User: How can a nanobody grip a site where hydrophobic side chains sit among charged ones and exposed backbone? My target is a peptidase S24/S26A/S26B/S26C domain-containing protein.

Target: MSWADRAKEVLRGGKSTTVRPRGHSMKPKVNDGDLVTLQPAQADDLVVGDIVLVRVSGSDYLHLVKAIDGSRFQIGNNRGRINGWVGRNAIYGRAIKVEPT

Starting nanobody: QVQLVESGGALVQPGGSLRLSCAASGFTFGILTMRWYRQAPGKEREWVAGIEIRTGSTSYEDSVKGRFTISRDDARNTVYLQMNSLKPEDTAVYYCAAIVSLDAWGLQYKRYWGQGTQVTVSS

A model of the two together, with the target as the first chain:
């Protein structure tokens, strides 16, 4: 059970949802407790710089697309750390709105 | 209305070179990325190369690395695909796609397709 399980379920159903991520690794793009609205995302529509709800090595993150190489996506935070490369099925949604607390 | 117009498809001999162009027009905010796809007869459309417009960062499908180069001319809103050392396996309709921002912040965007240009590599 992960912090994102309900949001992943809603996004797989084709609907938008919100999350309030915690932590400082996405500052200043996403601050601790910001309300982030997520929409289902098609992998072919993603761009570098997208904020995505993504699974990397068994953990869920709200992180950045740092690079794209065909059907593979490099994921990292806004502090320079790289989580790794993932495929299309690891990306559940993308942020379309970020609202400060 | 956003329009993408490809050009430059031709019949070439194996080992030859070809340059494709994709000109974009009709957008209000900006293009975020431009990509080339191709579709051979009886096969699914596949990604070939892409460029992130704001950074210039490029990426390529493995089978074209070292042979194809994507580049841009921002003054003309045009992206090119330079194809060198062409092989019969490169025969396909080549499609340009652009992801175009619908707002000033780039959180809302949409993908648009061109109509395609035929590349045939044959003796």
């Amino acid at each position: 059970m992960s912090w994102a399980d309900r949001a992943k379920e809603v996004l797989r159903g084709g609907k938008s949802t919100t999350v309030r991520p915690r932590g400082h690794s996405m500052k200043p793009k996403v601050n601790d407790g910001d309300l982030v609205t997520l929409q289902p995302a098609q992998a072919d529509d993603l761009v570098v710089g997208d904020i995505v709800l993504v699974r990397v090595s068994g953990s869920d993150y709200l992180h950045l697309v740092k690079a794209i190489d065909g059907s593979r996506f490099q994921i990292g935070n806004n502090r320079g750390r790289i989580n790794g490369w993932v495929g299309r099925n690891a990306i559940y949604g993308r942020a379309i709105k970020v609202e400060p607390t | 209305q956003v329009q993408l117009v490809e050009s430059g498809g031709a019949l070439v001999q194996p080992g030859g070179s070809l340059r494709l162009s994709c000109a974009a027009s009709g957008f209000t905010f900006g293009i975020l990325t431009m990509r080339w796809y191709r579709q051979a007869p009886g096969k699914e459309r596949e990604w070939v190369a892409g460029i992130e417009i704001r950074t210039g960062s490029t990426s390529y499908e493995d089978s074209v690395k070292g042979r194809f180069t994507i580049s841009r001319d921002d003054a003309r809103n045009t992206v090119y695909l330079q194809m060198n050392s062409l092989k019969p396996e490169d025969t396909a309709v080549y499609y340009c796609a652009a992801i175009v921002s619908l707002d000033a912040w780039g959180l809302q965007y949409k993908r648009y397709w061109g109509q395609g240009t035929q590349v045939t590599v044959s003796s």

Reply: It must cover the greasy surface while giving nearby polar groups partners. All structures and outcomes here are computed by a model, not measured. Numbering runs sequentially along each chain, not by an antibody scheme.

Initially, the binder's Leu32, Thr33 and Ile99 surround target Val47, while its Arg35 hydrogen-bonds to the backbone of target Asp44 and Leu46. Each round is compared with the parent sequence, the best design so far.

User: What happens with Glu52 to Leu in CDR2 and Arg111 to Trp in CDR3?

Reply: The pair ranks far worse. In the parent, Glu52 hydrogen-bonds to the backbone of target Val48, and Arg111 forms a salt bridge with target Asp45. Neither replacement offers that chemistry, but without a reliable pose the blame stays unassigned.

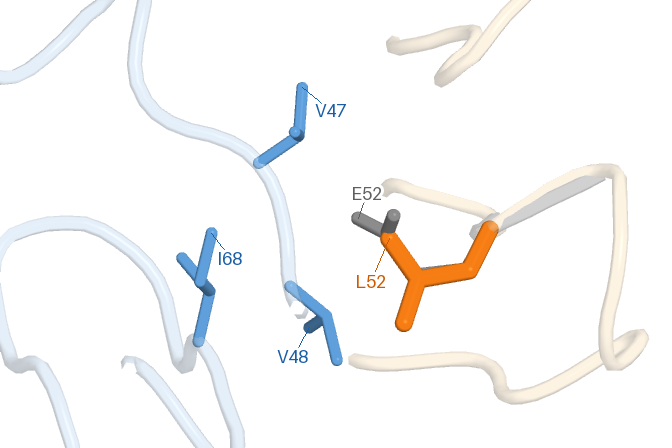
Glu52 to Leu overlaid on the parent pose near target Val47, Val48 and Ile68, with the old side chain gray, the new orange and target residues blue. These views use one predicted model apiece and draw its polar contacts as dashes; some don't hold up in repeat predictions, and the text doesn't count them.

User: And Tyr109 to Phe, in CDR3?

Reply: This is a far poorer predicted binder. Tyr109 hydrogen-bonds to target Asp50, Arg94 and the Asp45 backbone. The variant has no dependable pose; a ring without its hydroxyl probably suits these charged neighbours badly.

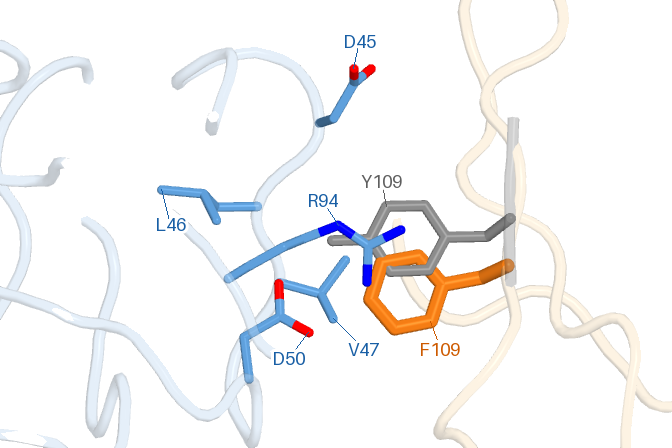
Tyr109 to Phe beside target Asp45, Asp50 and Arg94.

User: What about Leu32 to Val in CDR1, with Tyr109 to Asp?

Reply: That ranks far worse. The model cannot place it confidently. Valine may reach target Val47 less well, and aspartate may repel target Asp45 and Asp50.

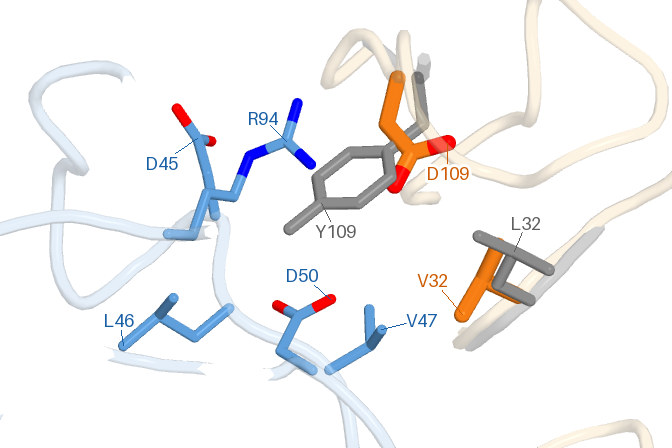
Leu32 to Val and Tyr109 to Asp overlaid on the parent pose, near target Val47 and Asp50.

User: Leu107 to Phe and Arg111 to Asn, both in CDR3?

Reply: By the model, this variant is less likely to bind. Leu107 normally rests against target Ile96, and asparagine cannot replace Arg111's salt bridge. Either mutation could matter, and the new pose is uncertain.

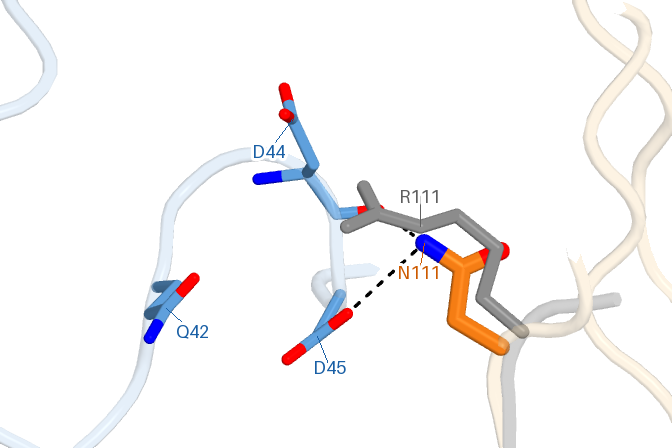
Arg111 to Asn near target Gln42, Asp44 and Asp45.

User: How does Thr55 to Val, in CDR2, fare?

Reply: It ranks far better and becomes the parent sequence. Threonine has no steady target contact, whereas valine sits against target Val48. Swapping a hydroxyl for a methyl plausibly extends the hydrophobic contact. The gain comes despite losing the salt bridge from binder Lys65 to target Asp69.

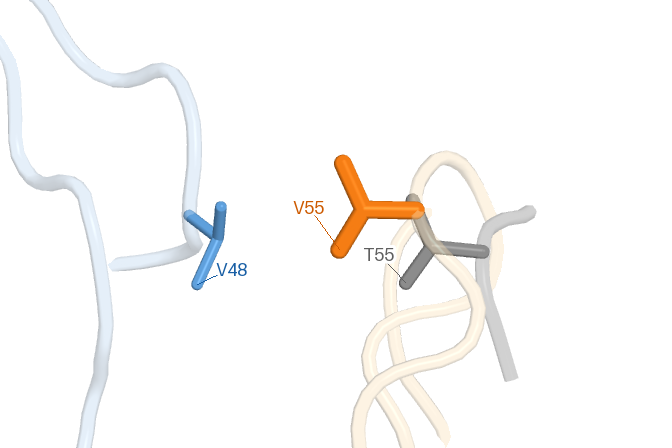
Thr55 to Val beside target Val48.

User: And Ser101 to Ala, in CDR3?

Reply: It gives a better predicted binder and is kept. Neither residue steadily touches the target, but binder Trp105 now meets target Val98, so the effect may come through loop shape.

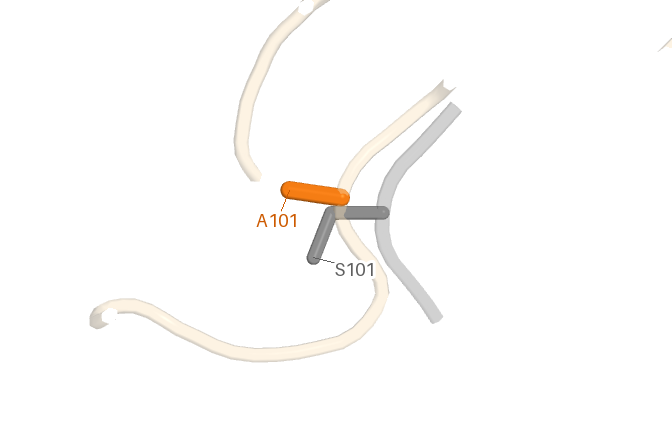
Ser101 to Ala, with no target residue close enough to draw.

User: What of Thr33 to Gln in CDR1, with Tyr109 to Asn?

Reply: The ranking is about the same, so the parent stays. Gln33 still touches target Val47 and gains a hydrogen bond to the target's Leu46 backbone, while binder Arg35 loses its own. Asn109 only grazes target Asp50 and Arg94, so tyrosine's network appears dispensable here.

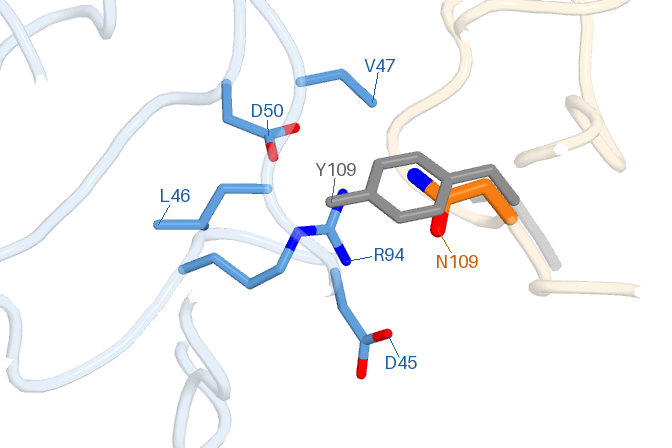
Tyr109 to Asn near target Asp50 and Arg94.

User: Tyr109 to Trp?

Reply: The model finds this far less likely to bind. Tryptophan keeps the hydrogen bond to target Asp50 but not those to Asp45 and Arg94, and binder Leu32 loses contact with target Val47. The larger ring may disturb the surrounding fit.

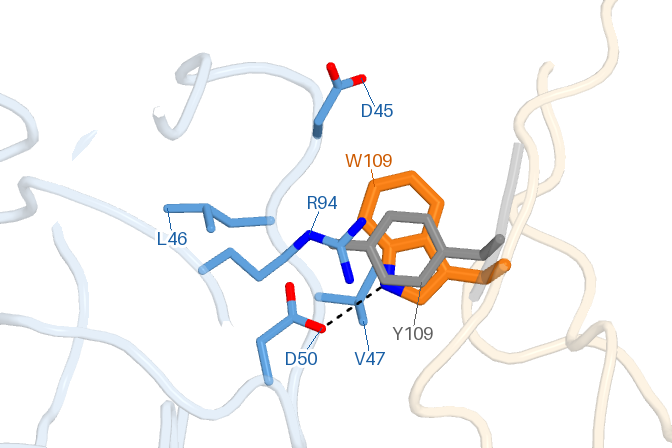
Tyr109 to Trp among target Asp45, Val47, Asp50 and Arg94.

User: Gln108 to Ile with Tyr109 to Gln?

Reply: They rank about level with the parent and are not kept. Ile108, in CDR3, gives up a hydrogen bond to the target's Ile96 backbone. Gln109 still bonds to target Asp50 and leans on Arg94, perhaps covering part of tyrosine's role.

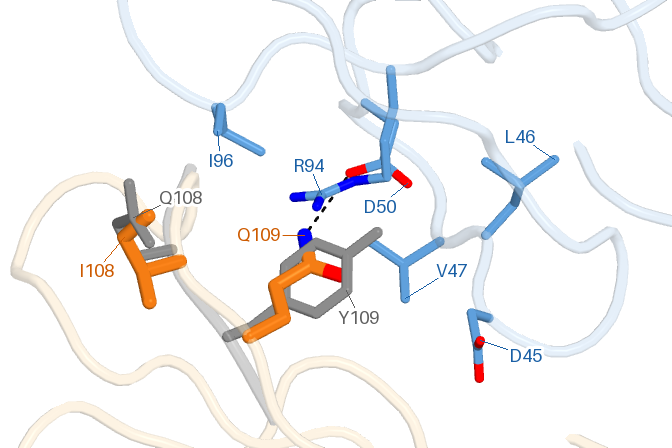
Gln108 to Ile and Tyr109 to Gln near target Asp50, Arg94 and Ile96.

User: What does Leu32 to Asp do?

Reply: It makes a far poorer predicted binder. No trustworthy pose emerges. Leucine covers target Val47, and burying a charge against that hydrocarbon is probably costly.

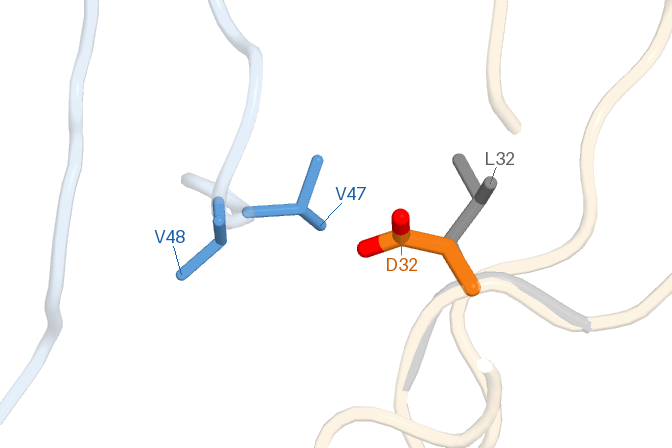
Leu32 to Asp overlaid on the parent pose, beside target Val47 and Val48.

User: And Tyr109 to Asn with its neighbour Lys110 to Ser?

Reply: This pair ranks better, and both mutations carry forward. Asn109 trades tyrosine's hydrogen bonds for a light touch on target Asp50 and Arg94, and position 110 has no steady contact before or after. The contacts do not explain the gain.

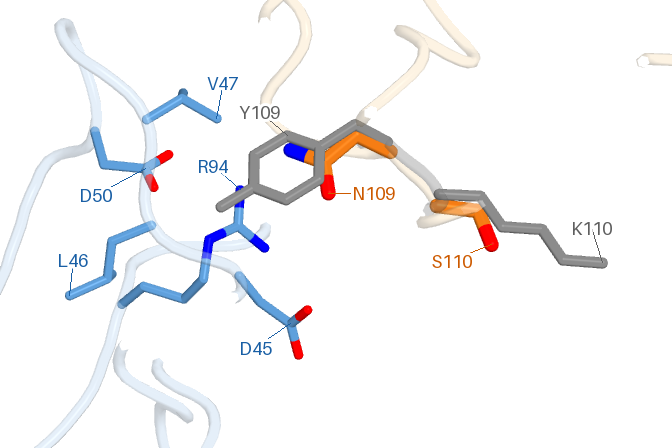
Tyr109 to Asn and Lys110 to Ser near target Asp50 and Arg94.

User: What about Asn109 to Tyr, keeping Ser110?

Reply: The reversal ranks worse. Tyrosine regains its hydrogen bonds to target Asp45, Asp50 and Arg94, yet asparagine is preferred in this background. More contacts need not mean a better prediction.

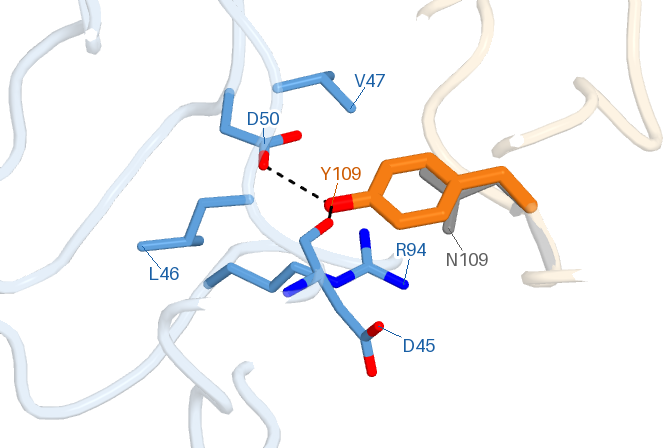
Asn109 to Tyr beside target Asp45, Asp50 and Arg94.

User: Glu52 to Asp with Gln108 to Arg?

Reply: Binding is far less likely, by the model. Asp52 still touches target Val48 but loses the backbone hydrogen bond, presumably for lack of reach. Arg108 loses the bond to target Ile96, and binder Trp105 leaves target Lys29. The two mutations' effects cannot be separated.

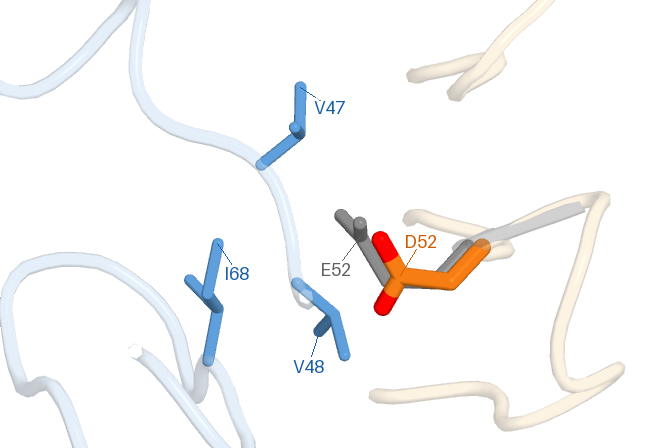
Glu52 to Asp near target Val47, Val48 and Ile68.

User: How about Trp105 to Thr, in CDR3?

Reply: The rank is essentially unchanged, and the parent stays. Tryptophan lies against target Lys29, Ile51 and Val98, while threonine makes no lasting contact, suggesting that this patch contributes little.

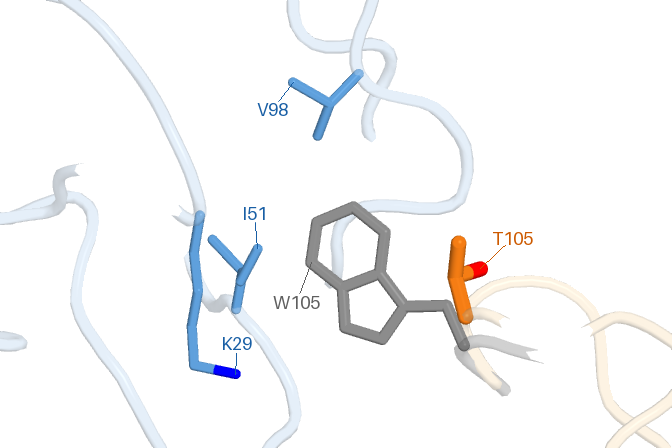
Trp105 to Thr near target Lys29, Ile51 and Val98.

User: Thr33 to Trp with Val55 to Ile?

Reply: Together they rank far worse. The parent residues touch target Val47 and Val48, respectively. Larger side chains may crowd that patch, but there is no reliable pose to check.

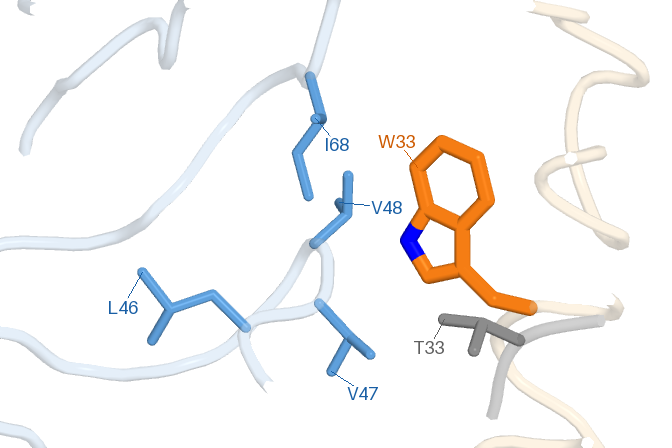
Thr33 to Trp near target Leu46, Val47 and Val48.

User: Thr33 to Ala with Asn109 to Tyr?

Reply: This is about as good a predicted binder as the parent, which stays. Ala33 only brushes target Val47, Tyr109 restores its hydrogen bonds, and binder Trp105 loses target Ile51. Since tyrosine alone ranks worse, alanine may compensate, though the contacts do not show how.

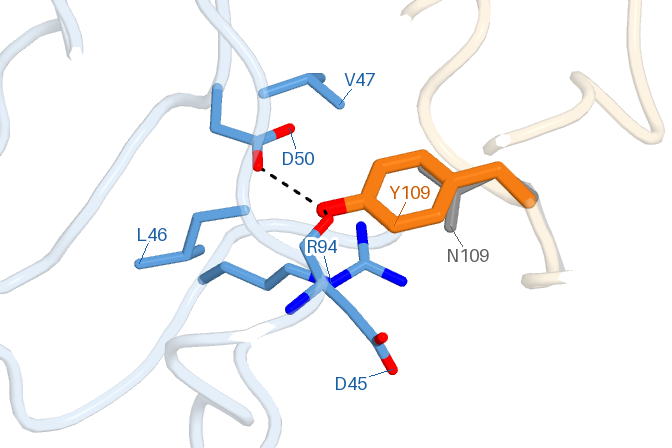
Asn109 to Tyr among target Asp45, Val47, Asp50 and Arg94.

User: And Glu52 to Phe?

Reply: It ranks far worse. The nanobody adopts a different pose, with Phe52 against target Ile51 and Ala95 through Val98. Phenylalanine cannot make glutamate's hydrogen bond to the target's Val48 backbone, which may help hold the original orientation.

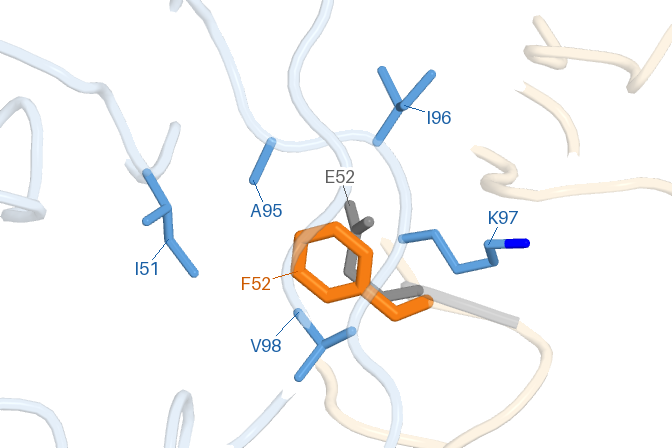
Glu52 to Phe with the parent binder overlaid on the new pose, near target Ile51, Ile96 and Val98.

User: Which design ranks best overall?

Reply: The one carrying Thr55 to Val, Ser101 to Ala, Tyr109 to Asn and Lys110 to Ser. It ranks far better than the start, with a confidently predicted interface.

Final nanobody: QVQLVESGGALVQPGGSLRLSCAASGFTFGILTMRWYRQAPGKEREWVAGIEIRVGSTSYEDSVKGRFTISRDDARNTVYLQMNSLKPEDTAVYYCAAIVALDAWGLQNSRYWGQGTQVTVSS

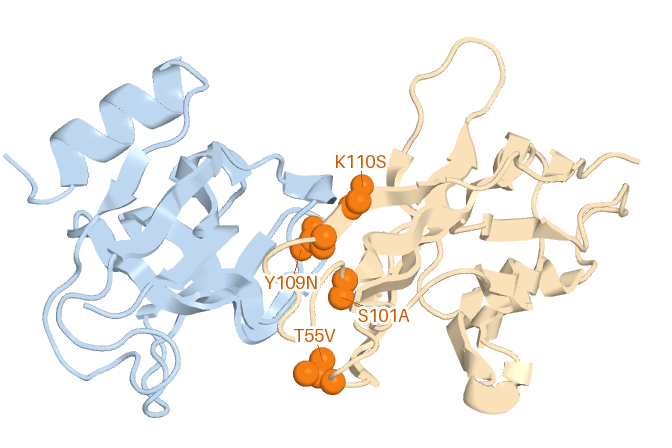
The final complex, with the target pale blue, the binder pale orange and the side chains that differ from the start as orange spheres.

User: What does this target want from a binder?

Reply: The predictions favor modestly sized side chains covering target Val47 and Val48, supplied by binder Leu32, Thr33, Ile99 and Val55. Around them, binder Glu52, Arg35, Gln108 and the Leu107 backbone hydrogen-bond to the target, and Arg111 pairs with target Asp45. Single mutations support hydrophobic residues at 32 and 55 and glutamate at 52; the other roles rest mainly on modelled contacts.

In CDR3, the predictions favor alanine at 101 and a neutral polar residue at 109, with asparagine ahead of tyrosine alongside Ser110, while Trp105 appears replaceable. They disfavor aspartate at 32, phenylalanine at 52, and phenylalanine or tryptophan at 109. Paired mutations also caution, less specifically, against shortening Glu52, removing Arg111's charge, or enlarging positions 33 and 55 together.